# Shaping a nanobody interface with a DUF503 protein

The surface covered by this nanobody consisted of a glutamate-rich helix and a neighbouring β-strand bearing aliphatic and aromatic side chains. It belonged to a DUF503 domain-containing protein from Epsilonproteobacteria. Every structure and outcome described here was computed, and none was measured.

Target sequence: MTLTYANLRIDLPFVSSKKGRRAIINSIKERLSKLNCSLLDISGEYPKEAEIAISFLSPNEQSAISKIEKIETLLETKFPEIEAVLTYDFI

Starting nanobody: QLQLVESGGGLVQAGGSMRLSCAASGFTSLNRAGWHRQAPGKQRELVAKIGRISIFYDDSVKGRFTISRDNTKNTVYLQMNSLKVEDTAVYYCAAPDGDETGDFKYWGQGTQVTVSS

Here is the predicted structure of the unmutated complex.
């Protein structure tokens, strides 16, 4: 049993307000929710950056890595215009 | 012919820094790669892994090591800071078959890192 914590940092240079950022974050969270993850918007005050905390349980590290790769693919295919870094740890 | 070649290893004093490079040839892209290490008498262990946007560090190196990629050179780096004697090992660069997910299939020959007290 593996517990994964992931941090998704997103650069949004085209965003001018926290309201505009929230709309983008909500769209991302909606898509990611289909992957059986817990999701929390932890973004700060700077509207051109977003940060989402992600957690999920997996049977083992291999299946956890597979889900990380599914998250990468989803972001690439559904949100190709954003730049992001996804860091993760096994707890 | 797909090939990974590590470089940058050597002898360094504890507390020092070192940068390893992994040059990839024959790959269309190097979107997924990892650094592993093997100390004498121990099994090979994952140190850091880089995907298209994902980054992983083993707990023993977190905050001290940084993995990065230069897409124009098809090269992956491991910047190692605050080195400890227990970081002494042969370091291997690894990559999967193509851009697909899964276990690493291609491995370099390794580069020795020796950290002296």
């Amino acid at each position: 049993m593996t517990l994964t914590y992931a941090n998704l940092r997103i650069d949004l240079p085209f965003v001018s307000s926290k309201k505009g950022r929230r709309a983008i974050i909500n769209s991302i969270k909606e898509r990611l929710s289909k992957l059986n993850c817990s999701l929390l918007d932890i973004s700060g005050e700077y509207p051109k950056e977003a940060e989402i905390a992600i957690s999920f349980l997996s049977p083992n590290e291999q299946s956890a890595i597979s889900k990380i790769e599914k998250i990468e693919t989803l972001l690439e295919t559904k949100f190709p215009e954003i730049e992001a870094v996804l860091t993760y740890d096994f707890i | 012919q797909l090939q990974l070649v590590e470089s940058g290893g050597g002898l360094v004093q504890a507390g020092g820094s070192m940068r390893l490079s992994c040059a990839a040839s024959g790959f269309t892209s190097l979107n997924r790669a990892g650094w592993h290490r093997q100390a004498p008498g121990k099994q090979r262990e994952l140190v850091a892994k880089i995907g298209r946007i994902s980054i992983f560090y083993d707990d023993s190196v977190k905050g001290r090591f940084t993995i990065s990629r230069d897409n124009t050179k098809n090269t992956v780096y491991l910047q190692m800071n605050s080195l400890k004697v227990e970081d002494t090992a042969v370091y291997y660069c690894a990559a999967p078959d193509g851009d697909e997910t899964g276990d690493f299939k291609y491995w370099g020959q390794g580069t020795q890192v020796t950290v002296s007290s």

Numbering is sequential along each chain and follows no antibody scheme. At the start, the binder's CDR2 loop paired with the strand, its Ile53 and Ile55 forming backbone hydrogen bonds along target Leu86 and Tyr88. Binder Arg32 and Arg52 formed salt bridges with the helix. Each candidate carried replacements made in the working design, the best binder up to that point.

## CDR2 along the target strand

With p.Tyr57Lys, predicted binding was essentially unchanged. Tyrosine and lysine alike only grazed target Asp89, so the added positive charge found no steady partner. The starting nanobody remained the working design.

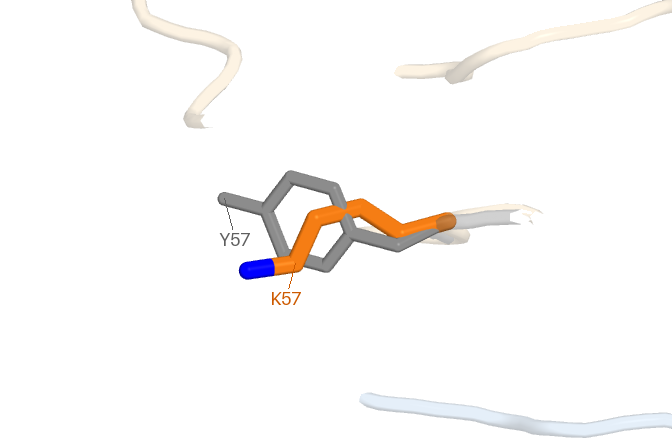
The p.Tyr57Lys site, with the old side chain gray and the new one orange; target residues, blue in close-ups, are too distant to appear here. Throughout, dashed lines are the polar contacts of just the one model drawn; the text goes by what most predictions agree on, which may be fewer bonds.

The pair p.Arg52Lys and p.Ile55His was predicted to be tolerated, without a gain, and was not kept. Lys52 preserved the salt bridge to target Glu76 but no longer packed against it. His55 lost contact with target Val85 while retaining the strand pairing, which uses only backbone atoms. Elsewhere, binder Lys49 gained a salt bridge to target Glu69.

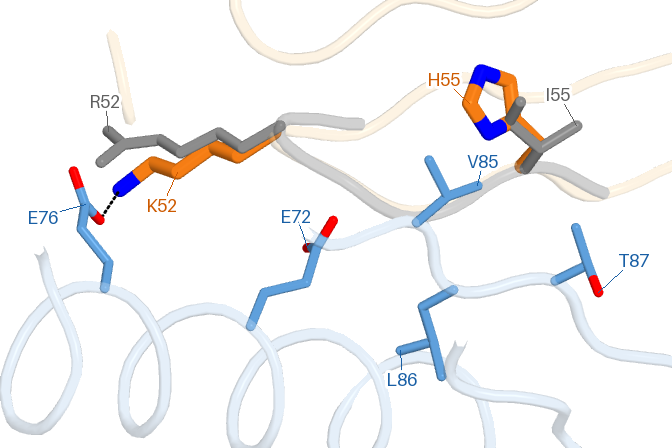
The replacements p.Arg52Lys and p.Ile55His near target Glu72, Glu76, Val85 and Leu86.

Combining p.Ser54Val with p.Ile55Met greatly reduced predicted binding, and the candidate was discarded. No reliable model of the complex emerged. Ser54 had nestled against target Glu72, Leu86 and Tyr88, hydrogen bonding to the glutamate. Valine lacks the hydroxyl, and its branched side chain may have crowded the site.

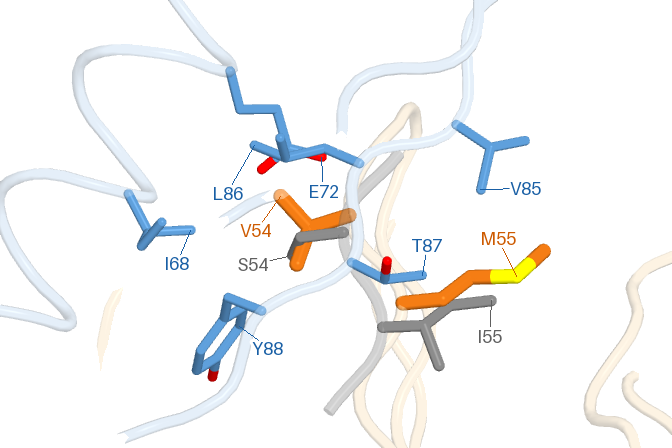
The replacements p.Ser54Val and p.Ile55Met beside target Glu72, Val85, Leu86 and Tyr88.

On its own, p.Ile55Met improved predicted binding and entered the working design. Methionine, like isoleucine, lay against target Val85 and maintained the strand pairing, while binder Arg32 lost some contact with the helix. The contacts therefore did not explain the gain. The result did, however, point to Val54 as the damaging member of the preceding pair.

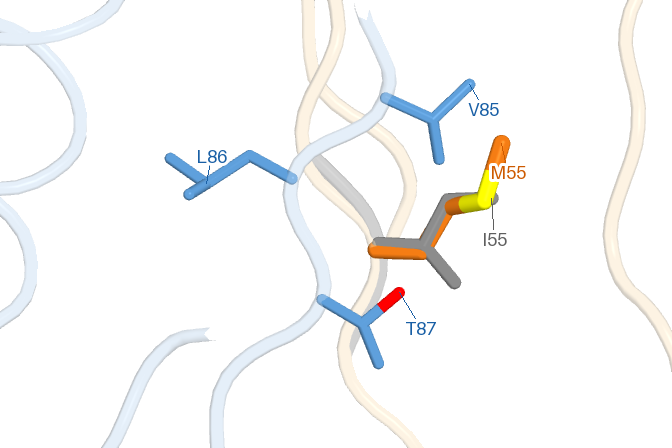
The replacement p.Ile55Met alongside target Val85, Leu86 and Thr87.

## CDR2 between helix and strand

The candidate carrying p.Arg52Glu and p.Glu100Asp was far inferior by the score and was dropped. Arg52 had hydrogen bonded to target Thr73 and formed a salt bridge with target Glu76. Glu52 lost these interactions and set a negative charge beside that glutamate. Neither residue at binder position 100 made steady contact, so charge repulsion at 52 was the likelier cause, although it was not tested alone.

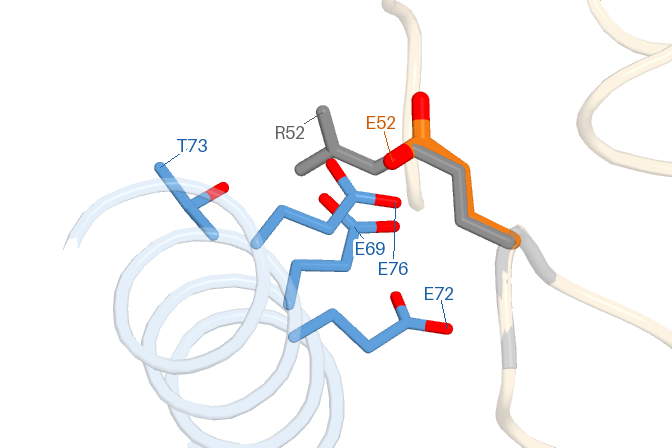
The replacement p.Arg52Glu facing target Glu69, Glu72, Thr73 and Glu76.

Together, p.Ser54Tyr and p.Phe56Trp were predicted to be severely damaging and were not retained. The binder could no longer be placed with confidence. Both replacements enlarged residues already in close contact, Ser54 between helix and strand and Phe56 against target Tyr88 and Phe90. Crowding was plausible at either site.

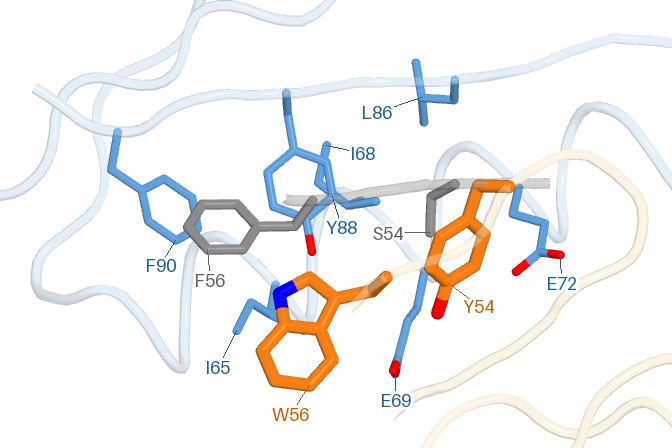
The replacements p.Ser54Tyr and p.Phe56Trp among target Glu72, Leu86, Tyr88 and Phe90.

After p.Tyr57Asn, predicted binding was weaker, and tyrosine stayed. Its glancing contact with target Asp89 had disappeared, as had the contacts of binder Arg52 with target Thr73 and binder Met55 with target Val85. New salt bridges from binder Arg32 and Lys49 apparently did not compensate. Since lysine had been tolerated here, the shorter asparagine may have supported the local backbone less well than either longer residue.

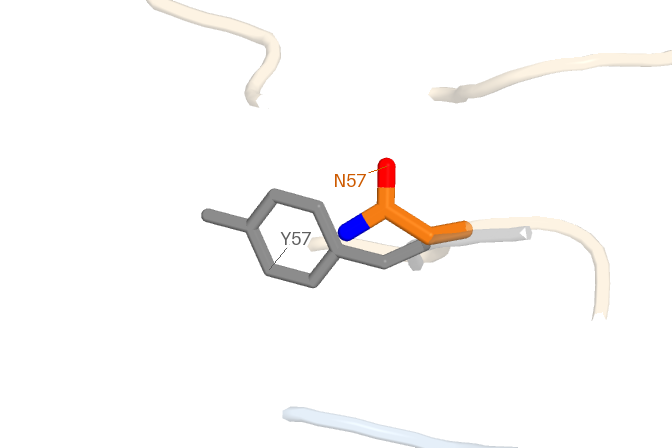
The replacement p.Tyr57Asn, with no target residue near enough to be drawn.

The replacement p.Gly51Tyr sharply reduced predicted binding and was rejected. Glycine had just brushed target Glu72, and with tyrosine no dependable binding arrangement was found. Glycine fits tight spaces and adopts backbone angles that other residues resist, and either property might have mattered.

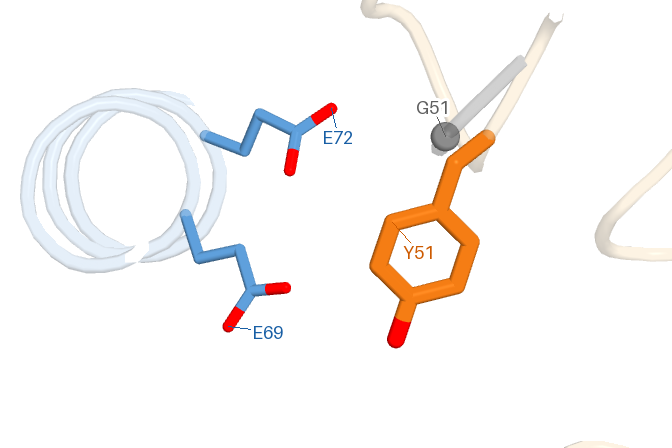
The replacement p.Gly51Tyr next to target Glu69 and Glu72.

## The face of the helix

Predicted binding was stronger with p.Lys49Arg and p.Pro96Ala, and both were carried forward. Lys49 had only skimmed target Ile65 and Tyr88, whereas Arg49 rested on Ile65 and formed a salt bridge with target Glu69. Position 96 made no steady contact before or after, but removing proline may have let CDR3 adjust, since binder Asp103 now hydrogen bonded to target Gln62. The contributions of the replacements could not be separated.

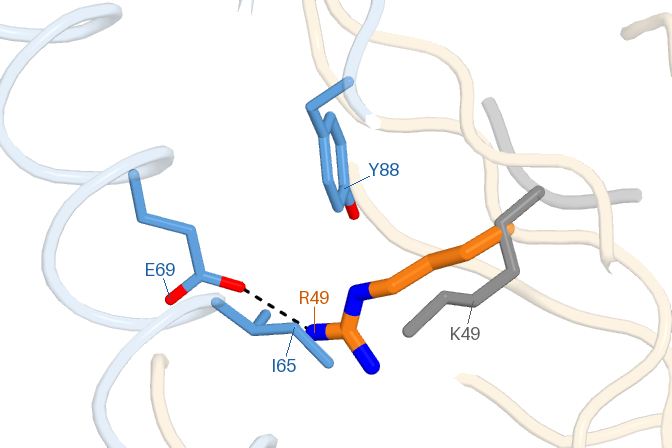
The replacement p.Lys49Arg with target Ile65, Glu69 and Tyr88.

Introducing p.Gly51Arg made predicted binding far weaker, so glycine was retained. A positive charge near target Glu72 might have seemed complementary, yet the complex could not be modelled convincingly. As with tyrosine, the need for space or backbone freedom probably prevailed.

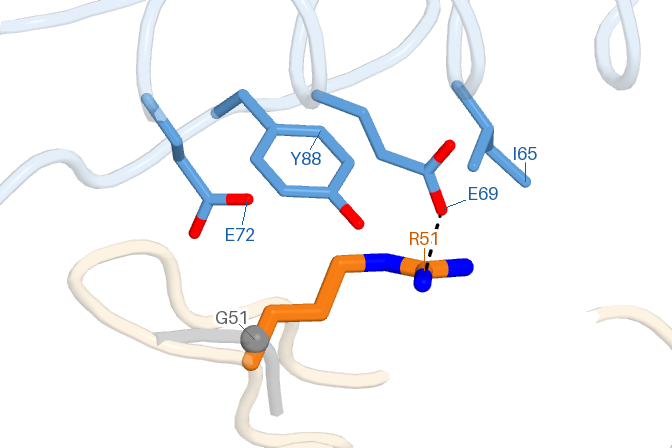
The replacement p.Gly51Arg amid target Ile65, Glu69, Glu72 and Tyr88.

The combination of p.Ser54Trp and p.Asp103Ser was predicted to be highly damaging and was set aside. It yielded no trustworthy bound structure. Asp103 had contacted target Gln62, so its loss may have contributed. Still, valine, tyrosine and tryptophan at binder position 54 had all accompanied the same failure, suggesting that serine's small size and its hydrogen bond to target Glu72 suited the site.

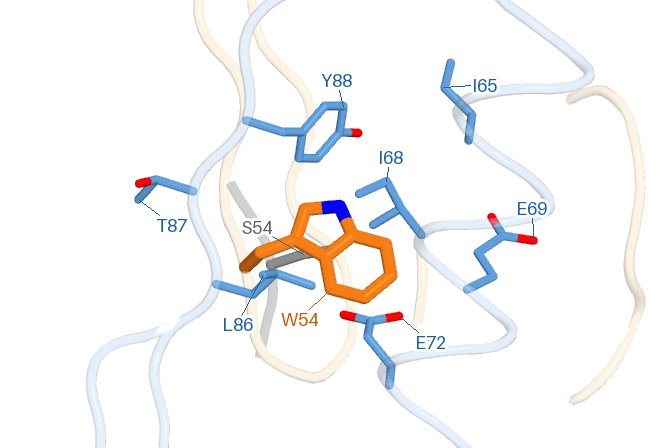
The replacement p.Ser54Trp, superimposed on the earlier design's pose, near target Ile68, Glu72, Leu86 and Tyr88.

With p.Arg49Asp, predicted binding improved, and this candidate became the working design. Aspartate gave up arginine's contacts with target Ile65 and Glu69 and instead hydrogen bonded to target Tyr88. Binder Arg32 now lay against target Ile65, and binder Arg52 gained contacts with target Glu72 and the Glu69 backbone, although binder Asp103 lost its hydrogen bond to target Gln62. The shorter side chain may have let the remaining arginines settle against the helix. Charge alone would have been a poor guide on this acidic surface.

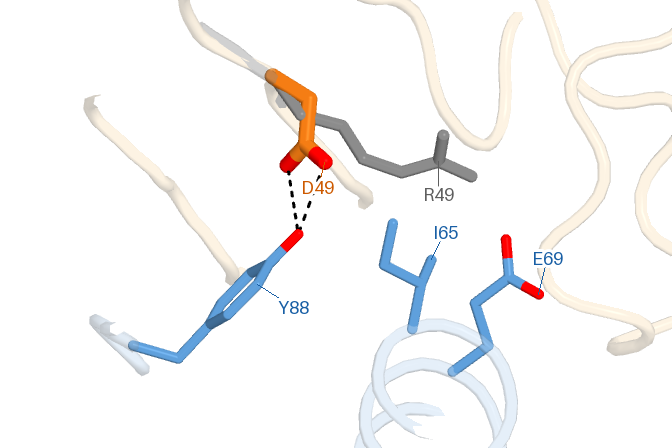
The replacement p.Arg49Asp beside target Ile65, Glu69 and Tyr88.

The candidate with p.Arg52His and p.Ile53Tyr was much inferior by the score and went no further. Arg52 had formed salt bridges with target Glu72 and Glu76 and a hydrogen bond with target Thr73. Histidine, shorter and mostly neutral, kept only the backbone hydrogen bond to Glu72. Tyr53 preserved the strand pairing but traded packing on target Leu86 for target Leu75 and Glu76. Lost charge pairing was a reasonable explanation, though the bulkier Tyr53 could have shared the blame.

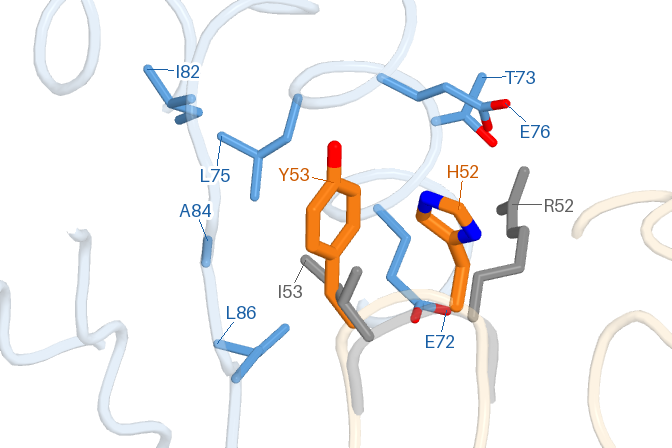
The replacements p.Arg52His and p.Ile53Tyr with target Glu72, Leu75, Glu76 and Leu86.

## CDR3 and the neighbouring CDR2 surface

Pairing p.Phe56Tyr with p.Gly102Arg reduced predicted binding greatly, and neither was adopted. Phe56 had spanned target Tyr88, Asp89 and Phe90, but tyrosine packed only against Tyr88. Arg102 exchanged glycine's backbone hydrogen bond to target Glu69 for contacts with target Glu61, Ile65 and Tyr88, while binder Glu100 lost its hold on target Ser66 and Lys70. The new contacts may have come at the cost of displacing CDR3, but either replacement could have been responsible.

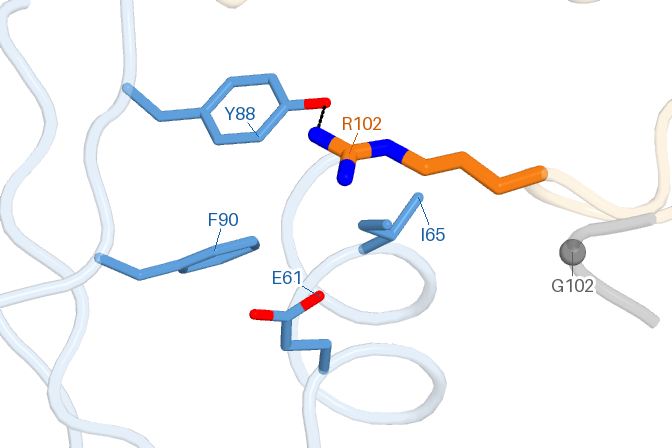
The replacement p.Gly102Arg, with the old binder superimposed on the new pose, near target Glu61, Ile65, Tyr88 and Phe90.

The replacement p.Thr101Tyr was predicted to be damaging, and threonine was kept. The ring lay along target Ser66, Glu69 and Lys70, with a hydrogen bond to target Thr73. However, backbone hydrogen bonds were lost from binder position 101 to target Gln62 and from binder Glu100 to target Ser66 and Lys70. Extra side-chain packing apparently did not repay the loss of backbone anchoring.

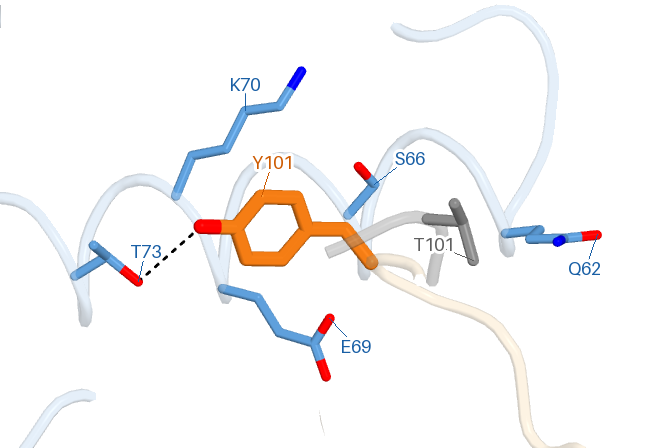
The replacement p.Thr101Tyr along target Gln62, Ser66, Glu69, Lys70 and Thr73.

Tested alone, p.Phe56Trp gave much weaker predicted binding and was discarded. Tryptophan still touched target Tyr88 and Phe90 but no longer packed against Asp89. Binder Arg32 also lost its salt bridge to target Glu72, and binder Asp103 its contact with target Gln62. The larger ring may have shifted the whole binder, and it could also have contributed to the earlier result with Tyr54.

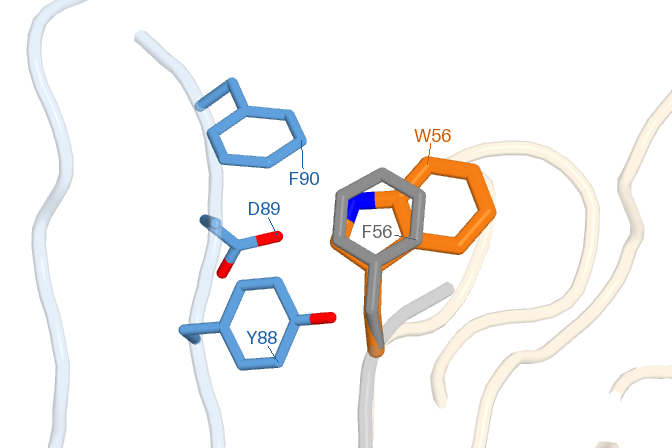
The replacement p.Phe56Trp against target Tyr88, Asp89 and Phe90.

The p.Gly51His candidate was far inferior by the score, leaving the working design as it stood. Where glycine had grazed target Glu72, histidine pressed against target Glu69. Binder Arg32 lost its salt bridge to that residue and its packing on the helix, a loss that added contacts along the strand did not appear to offset. Together with the tyrosine and arginine results, this suggested little room for a bulky side chain at position 51.

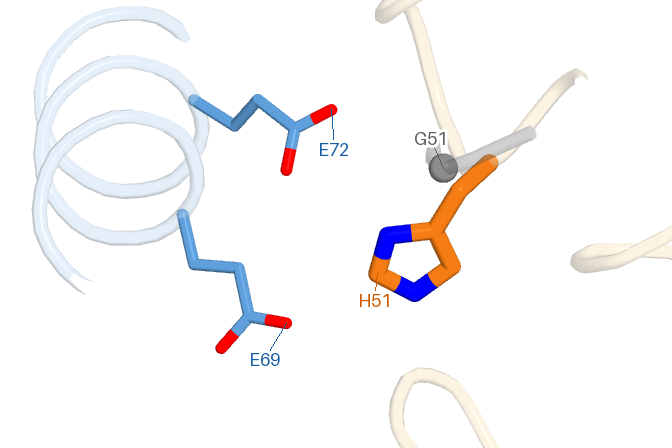
The replacement p.Gly51His beside target Glu69 and Glu72.

## The complete interface

The best design carried p.Lys49Asp (reached by way of arginine), p.Ile55Met and p.Pro96Ala. Its predicted binding was far stronger than that of the starting nanobody, and its interface was modelled with confidence.

Final nanobody: QLQLVESGGGLVQAGGSMRLSCAASGFTSLNRAGWHRQAPGKQRELVADIGRISMFYDDSVKGRFTISRDNTKNTVYLQMNSLKVEDTAVYYCAAADGDETGDFKYWGQGTQVTVSS

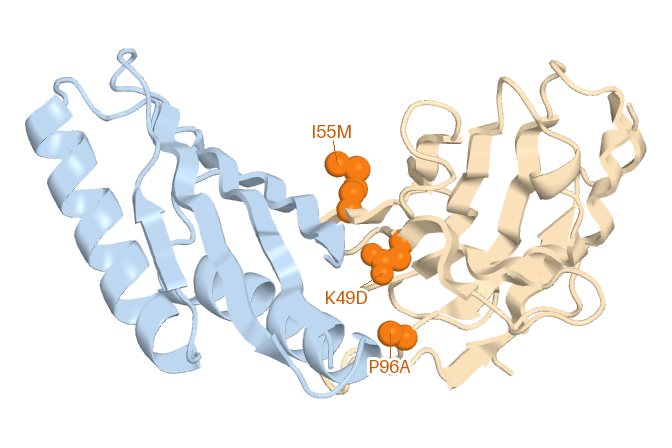
The final complex, with the target pale blue, the binder pale orange and the side chains that differ from the start shown as orange spheres.

Along the target strand, the predictions favored backbone pairing through binder positions 53 and 55, with isoleucine at 53 and methionine at 55. They preferred phenylalanine to a larger ring at 56, against target Tyr88 and Phe90. Between strand and helix, the preferred residue at 54 was serine, small and able to hydrogen bond to target Glu72.

On the helix, the favored design met target Glu69, Glu72 and Glu76 with positive side chains at binder positions 32 and 52. Position 49 did better with a short aspartate bonded to target Tyr88 than with arginine. CDR3 held the helix largely through the backbone of residues 100 to 102.

The predictions argued against bulk at binder position 51, tryptophan at 56, asparagine at 57 and tyrosine at 101. Less directly, the paired replacements argued against enlarging Ser54 or Gly102 and against removing the positive charge at 52.